# Reading a minibinder interface on a Roseibacillus lipoprotein

The target is a lipoprotein from Roseibacillus, or possibly one domain of it: MKPIVWLAGLALVGASCSSHERLEVKQFTVRAADPEWSDELMVRGEIQKRLYGAVSEEERQARRGQYYSARWRVDPAAGPIRVTFQYRQAATGSQVRALVQDIVPQAETGVAEFQIAGEAYQKGGRVLAWRTTLEQGDQLLGEKKSFLWE

The starting design is a minibinder of 69 residues: QHYSYRPIVDDAAVRRAEAAGDPYVEVVIIERDLRTGRERRVRPRVPREKVDELKHLPNEELEALVAAN

Predicted starting complex, target first:
């Protein structure tokens, strides 16, 4: 009842053959009544303290919007990657817009950040639907879609 | 965060939409203003196959659904 050969096979299959979570997308909203710039935008305590203390009403309005962090995982030796954030907004109807980041990965993982804030948020309104893709060469490595993406 | 959102799905409405061949079903989202406690009901139509997802959506996605109405 002890297949020794099969134990070695299990170990090989258990290696990172499937980079699960090649793409993760987090979102958060910054509102004028809570201008603390949710956590991820302000990582340095002393610098953040100075910026927060100096923030005017105009600066707070400019930071209102929606923020997306696309965490990626790739083989950096396989070449540059492209992270694309497609979206549509409340005031723009069915118009789809896109933000693109081309990255030469220096490590297996990293984060691409996108924001719809300032004039884009003030004129186009809330993001209603989005789709984020991760590509390397001609290969689609990951895709995430919000609930309303058609 | 100024609002909370809570979905309410009527199983009978889902069955009626299925019987009618309607790919969409009307659901109720309760929007509660966290500052005042005031509530309103929004009745978006969602794809029938995605209705079970609603109860697991984070607040930001429910807000987008309400805003799209």
């Amino acid at each position: 009842m002890k297949p020794i050969v099969w134990l070695a096979g299990l170990a090989l299959v258990g290696a990172s053959c499937s980079s699960h979570e090649r793409l993760e997308v987090k979102q958060f909203t910054v509102r004028a009544a809570d201008p603390e710039w949710s956590d991820e935008l302000m990582v340095r305590g002393e610098i953040q303290k100075r910026l927060y203390g100096a923030v005017s009403e105009e600066e707070r309005q400019a930071r209102r919007g929606q923020y997306y962090s696309a965490r990626w995982r790739v083989d950096p030796a396989a070449g540059p990657i492209r992270v694309t954030f497609q979206y549509r907004q409340a005031a723009t109807g069915s118009q789809v817009r896109a933000l693109v980041q081309d990255i030469v990965p220096q490590a297996e993982t990293g984060v691409a950040e996108f924001q719809i804030a300032g004039e884009a948020y003030q004129k186009g309104g809330r993001v209603l639907a989005w789709r984020t893709t991760l590509e390397q060469g001609d290969q689609l490595l990951g895709e995430k879609k919000s609930f309303l993406w058609e | 965060q100024h609002y909370s959102y809570r979905p309410i799905v009527d199983d009978a409405a889902v069955r009626r939409a299925e019987a009618a061949g309607d790919p969409y079903v009307e659901v109720v989202i309760i929007e509660r203003d966290l500052r005042t406690g005031r509530e309103r009901r929004v009745r978006p139509r969602v794809p029938r196959e995605k209705v079970d997802e609603l109860k697991h959506l984070p607040n930001e996605e429910l807000e987008a659904l309400v805003a799209a109405n």

The site on the target combines strand residues Q27, F28, T29, L128 and W130 with loop residues R31, R126, V127, S146, F147, L148 and E150. The binder initially surrounds the target's F147 with K50, E53 and L54 from helix 2, L57 from a loop and E61 from helix 3. Elsewhere on helix 3, E60 lies against Q27, E63 forms salt bridges with R31 and R126, and A64 and A68 rest on L128.

All structures and binding changes here are computational predictions, not measurements. Each mutant is built on the running best and compared with it, and mutation positions always refer to the binder.

## The region around the target's Q27 and R31

We begin with E to Q at position 60, and this mutant is predicted to bind much worse. E60 packs against the target's Q27, but with Q60 the binder has no reliable placement. Glutamine keeps the size and drops the charge, so a negative charge probably matters at this arginine-bearing site.

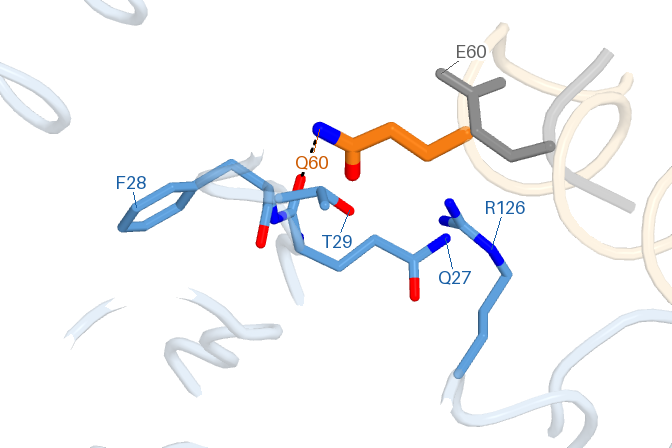
E to Q at position 60 is shown with Q27, F28, T29 and R126, with the old side chain gray, the new one orange and target residues blue. The close-ups each come from a single predicted structure, whose polar contacts are dashed; a bond that most other predictions lack is treated as absent in the text.

Pairing H to Y at position 2 with E to Q at position 60 is unfavorable for predicted binding. In the binder's opening loop, H2 rests on the target's R31, whereas Y2 packs against the target's D34 and hydrogen bonds to it, backbone included. Q60 touches Q27 and F28. The loss is milder than with Q60 alone, suggesting partial compensation by tyrosine, but the starting design remains the running best.

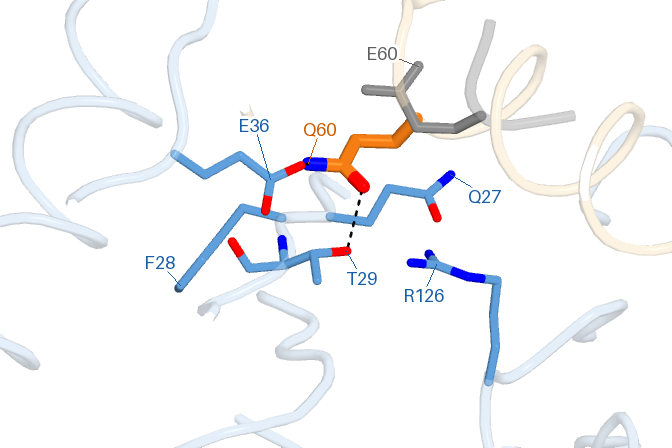
E to Q at position 60 appears with target residues Q27, F28, T29, E36 and R126.

When it comes to H to D at position 2 with E to Q at position 31, predicted binding gets better. D2 only grazes the target's R31, and binder position 31, in strand 3, makes no lasting target contact before or after. Both changes could suit a positive patch or help indirectly, but the contacts do not explain the gain. Both are carried forward in the new running best.

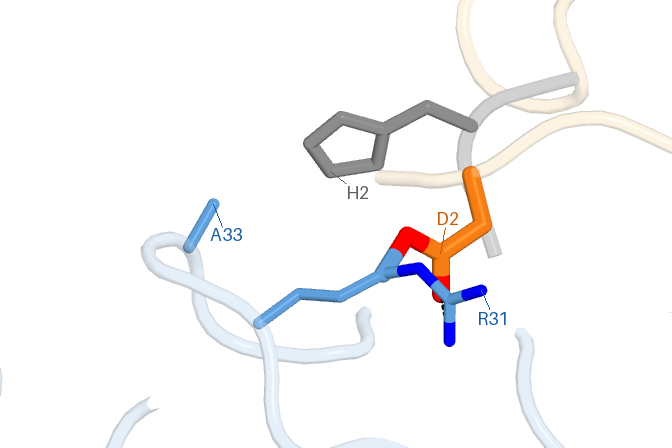
H to D at position 2 appears with target residues R31 and A33.

## The cluster around the target's F147

Introducing L to F at position 34 and K to F at position 50 is expected to lower binding sharply. The binder's L34 sits in a loop without a stable target contact, while K50 packs on F147 and hydrogen bonds to its backbone. A phenylalanine side chain cannot make that bond, which may be why no convincing complex emerges, although position 34 could contribute.

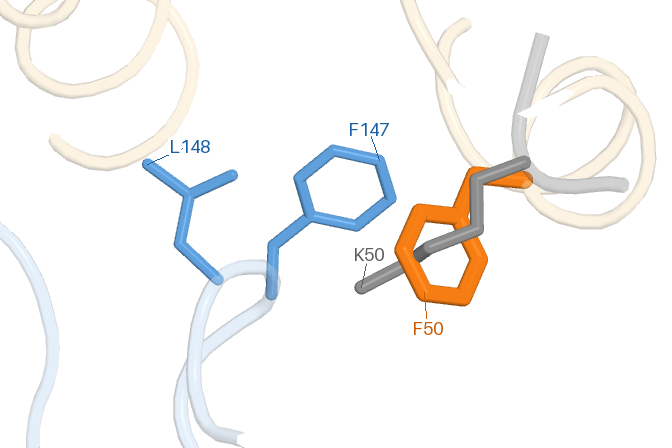
K to F at position 50 appears with target residues F147 and L148.

The mutant with K to W at position 50 and E to A at position 63 loses much of its predicted affinity. A bulky ring replaces the flexible lysine on F147, and alanine cannot form the salt bridges to R31 and R126. The binder's placement becomes uncertain, and we cannot divide the blame.

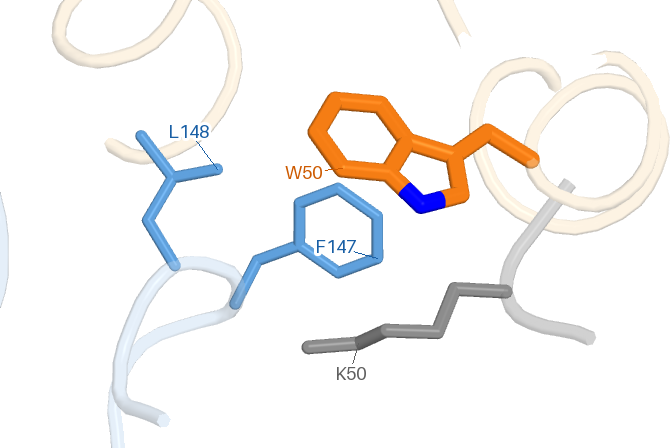
K to W at position 50 appears with target residues F147 and L148.

Here is how K to H at position 50 with E to D at position 53 fares: the mutant is predicted to bind far worse. H50 still packs on F147 but lacks the backbone hydrogen bond, and the shorter D53 hardly reaches the ring that E53 covers. The binder's A68 also leaves L128, and its D2 comes near the like-charged target D34. Side-chain reach seems to matter here.

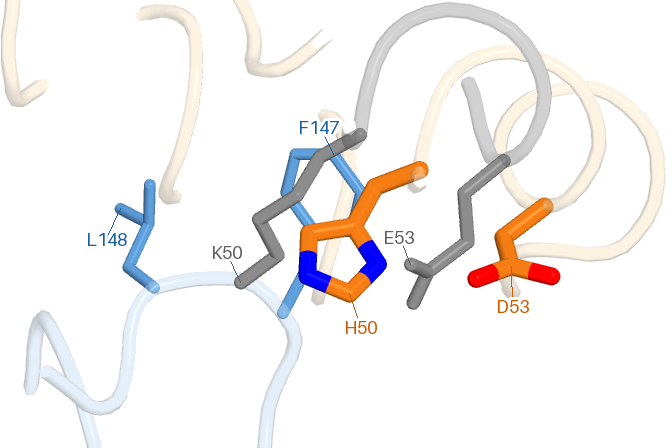
K to H at position 50 and E to D at position 53 appear with target residues F147 and L148.

E to I at position 61 is strongly unfavorable for computed binding. E61 lies against the target's S146 and hydrogen bonds to the F147 backbone, while the mutant finds no dependable pose. Isoleucine has no polar group, so it probably leaves that backbone without a partner. Even beside an aromatic residue, a hydrophobic side chain can be a poor fit.

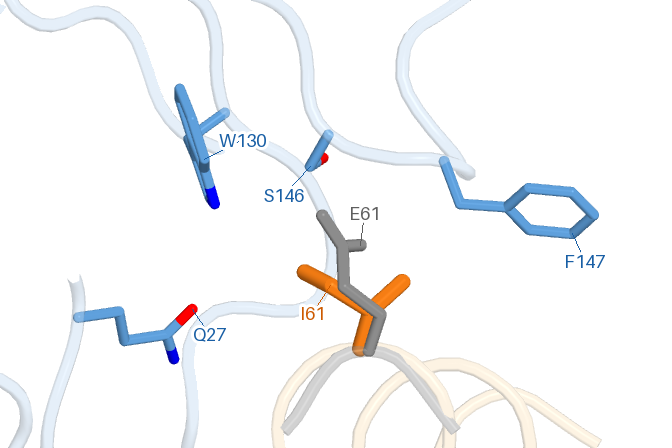
E to I at position 61, overlaid on the earlier design's pose, appears with target residues Q27, W130, S146 and F147.

## Along the binder's helix 3

With E to M at position 53 and E to Q at position 63, modelled binding gets worse. M53 packs on F147 just as E53 does. Q63 still lies against R126, but offers it only a hydrogen bond, and the salt bridges to R31 and R126 disappear. The missing charge at 63 is the likelier cause, though this pair does not isolate it.

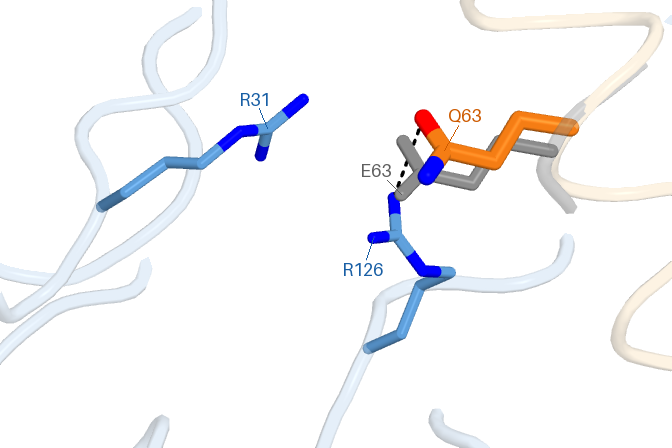
E to Q at position 63 appears with target residues R31 and R126.

Introducing E to Q at position 60 and E to V at position 63 is predicted to weaken binding greatly. This removes the acid beside Q27 and the acid paired with the arginines, and no trustworthy pose remains. Q60 alone has a similar effect in the starting design, so we learn little about valine itself.

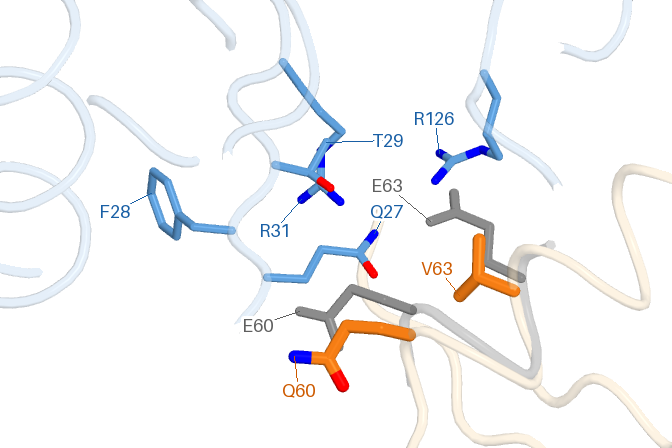
E to Q at position 60 and E to V at position 63 appear with target residues Q27, F28, T29, R31 and R126.

The mutant with E to I at position 61 and A to Y at position 64 suffers a large loss of predicted affinity. It has no well-defined placement. Tyrosine may be too big where A64 meets the target's L128, but I61, which cannot bond to the F147 backbone, already causes such a loss alone.

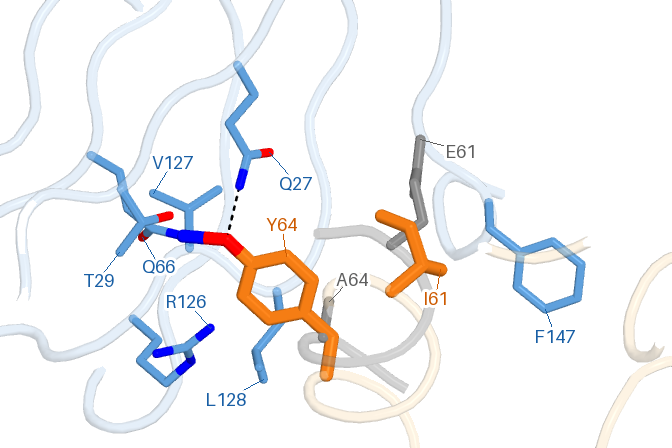
A to Y at position 64 and E to I at position 61 appear with target residues Q27, T29, Q66, R126, V127, L128 and F147.

As for L to E at position 65, the mutant is expected to bind worse. In the running best, L65 packs on the target's F147. E65 only skims F147 and L148, and the binder's A68 loses contact with L128. A charged group is probably a poor match for these nonpolar neighbors.

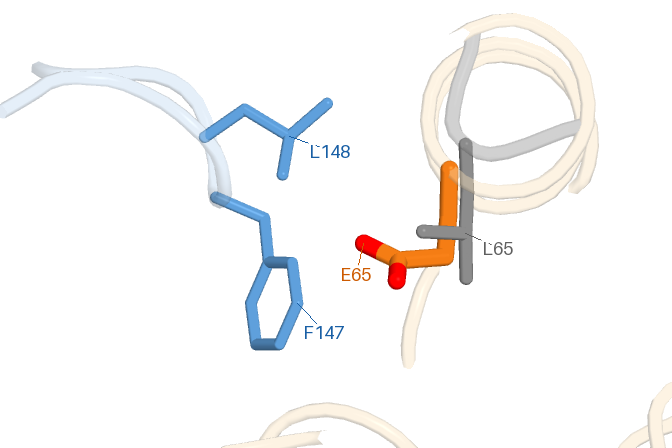
L to E at position 65 appears with target residues F147 and L148.

E to D at position 60 is favorable for predicted binding. D60 keeps the packing on the target's Q27 and adds a hydrogen bond to T29. Unlike glutamine, aspartate preserves the charge, and its shorter side chain apparently places the carboxylate better. D60 joins the running best.

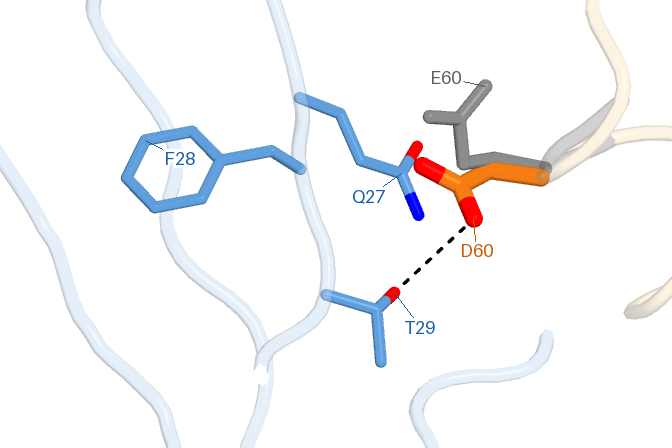
E to D at position 60 appears with target residues Q27, F28 and T29.

When it comes to Q to Y at position 1 with A to I at position 64, computed binding gets much worse. The binder's first residue trades a faint contact with R31 for faint ones with the target's W37, S38 and V43. I64 still meets L128, but the pose shifts: D60 loses its bond to T29, and E63 loses its packing and salt bridge with R126. The larger isoleucine may displace helix 3, though Y1 could also move the binder.

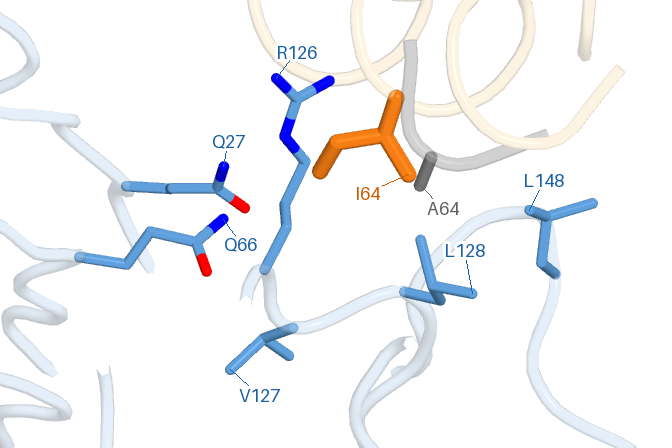
A to I at position 64 appears with target residues Q27, Q66, R126, V127, L128 and L148.

## Contacts across the target's loops

Introducing K to A at position 50 is predicted to lower binding steeply. Alanine is too short to reproduce lysine's packing on F147 and cannot supply its bond to the backbone, and the pose becomes unreliable. This mutation isolates position 50. Since aromatic replacements also accompany large losses, lysine's combination of length and a polar tip is probably what counts.

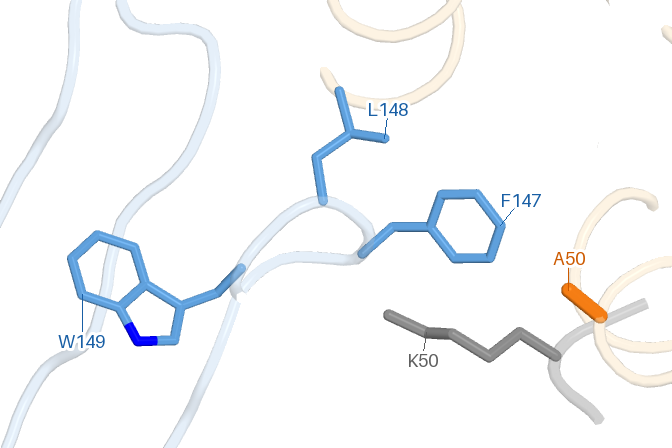
K to A at position 50 appears with target residues F147, L148 and W149.

The mutant with E to T at position 63 and L to E at position 65 is computed to lose a great deal of affinity. In the running best, E63 packs and pairs with R126 while L65 touches F147, but the mutant has no credible placement. E65 alone costs less in an earlier design, suggesting that the short, neutral T63 adds damage.

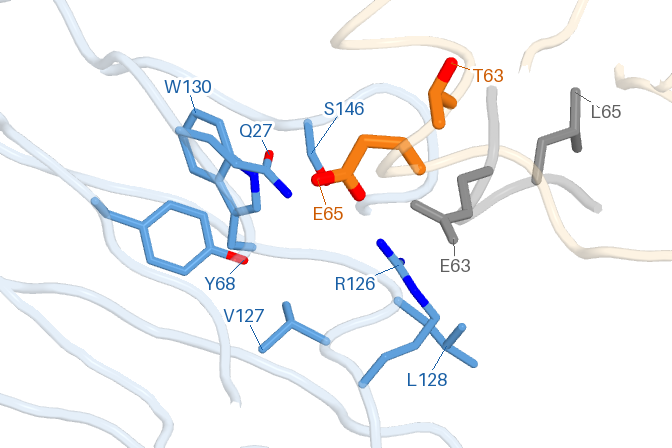
L to E at position 65 and E to T at position 63, overlaid on the earlier design's pose, appear with target residues Q27, Y68, R126, V127, L128, W130 and S146.

Take E to D at position 63: this mutant is predicted to bind worse. D63 forms salt bridges with both R31 and R126, yet loses glutamate's packing against R126. Charge alone therefore seems insufficient. The same shortening that helps at position 60 appears to remove useful contact here.

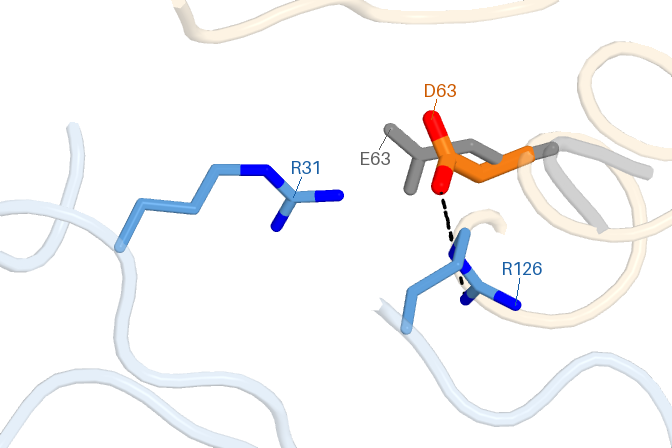
E to D at position 63 appears with target residues R31 and R126.

E to Y at position 63 is highly unfavorable for modelled binding. Y63 retains packing on the target's R126 but cannot form the salt bridge. Read alongside D63, this suggests that the position needs both charge and packing, with charge the more costly to lose.

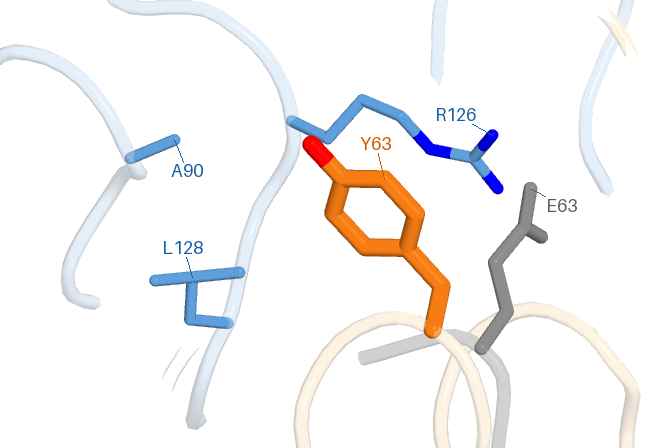
E to Y at position 63 appears with target residues A90, R126 and L128.

With P to R at position 47 and N to V at position 59, predicted binding gets better. P47, in strand 5, has no persistent target contact, while R47 just brushes the target's oppositely charged E150. Position 59, in helix 3, has no lasting contact either way. The binder also loses L65's packing on F147 and a salt bridge that D2 makes with R31 in the running best. Attraction to E150 or a change within the binder might help, but the contacts leave the gain unexplained. Both mutations are kept.

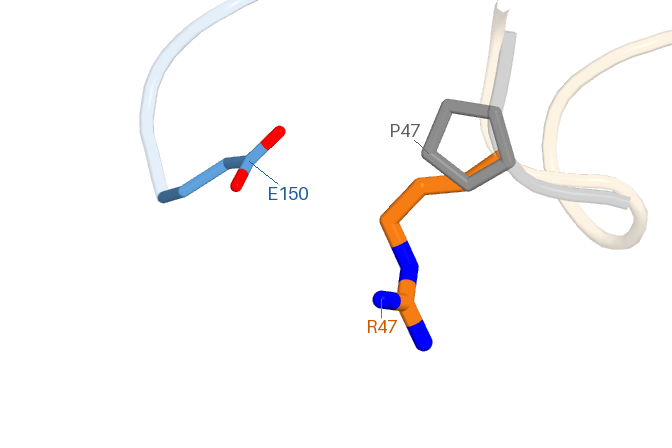
P to R at position 47 appears with target residue E150.

## The assembled interface

This last mutant is the best overall, with a confidently modelled interface and far better predicted binding than the start. It carries D2, Q31, R47, V59 and D60: QDYSYRPIVDDAAVRRAEAAGDPYVEVVIIQRDLRTGRERRVRPRVRREKVDELKHLPVDELEALVAAN

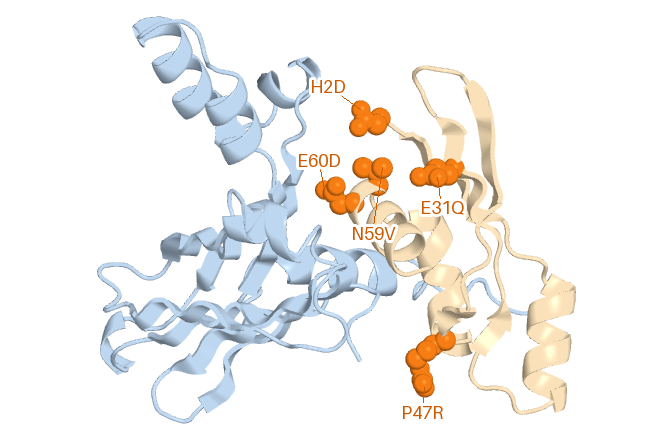
The whole final complex shows the target in pale blue, the binder in pale orange and side chains that differ from the start as orange spheres.

## What the target wants

Around the target's F147, the predictions favor covering the ring while satisfying the backbone. Binder residues V46, K50, E53, L54 and L57 supply the cover, and K50 and E61 supply the hydrogen bonds. Keep these two long and polar, and avoid a charge at position 65.

Facing the target's arginines, the predictions favor acids of particular lengths. Position 60 prefers aspartate, which in the final design packs on Q27, hydrogen bonds to T29, pairs with R31 and bonds to R126 through its own backbone. Position 63 prefers glutamate, which pairs with both arginines and packs on R126. Avoid neutralizing either position or shortening 63.

Small side chains complete the interface, with the binder's A64 and A68 on L128 and A67 on R126. Bulk at position 64 looks unfavorable, although it is tested only alongside other mutations. At the periphery, the predictions favor D2 with Q31 and R47 with V59, but only as pairs whose individual contributions remain unknown.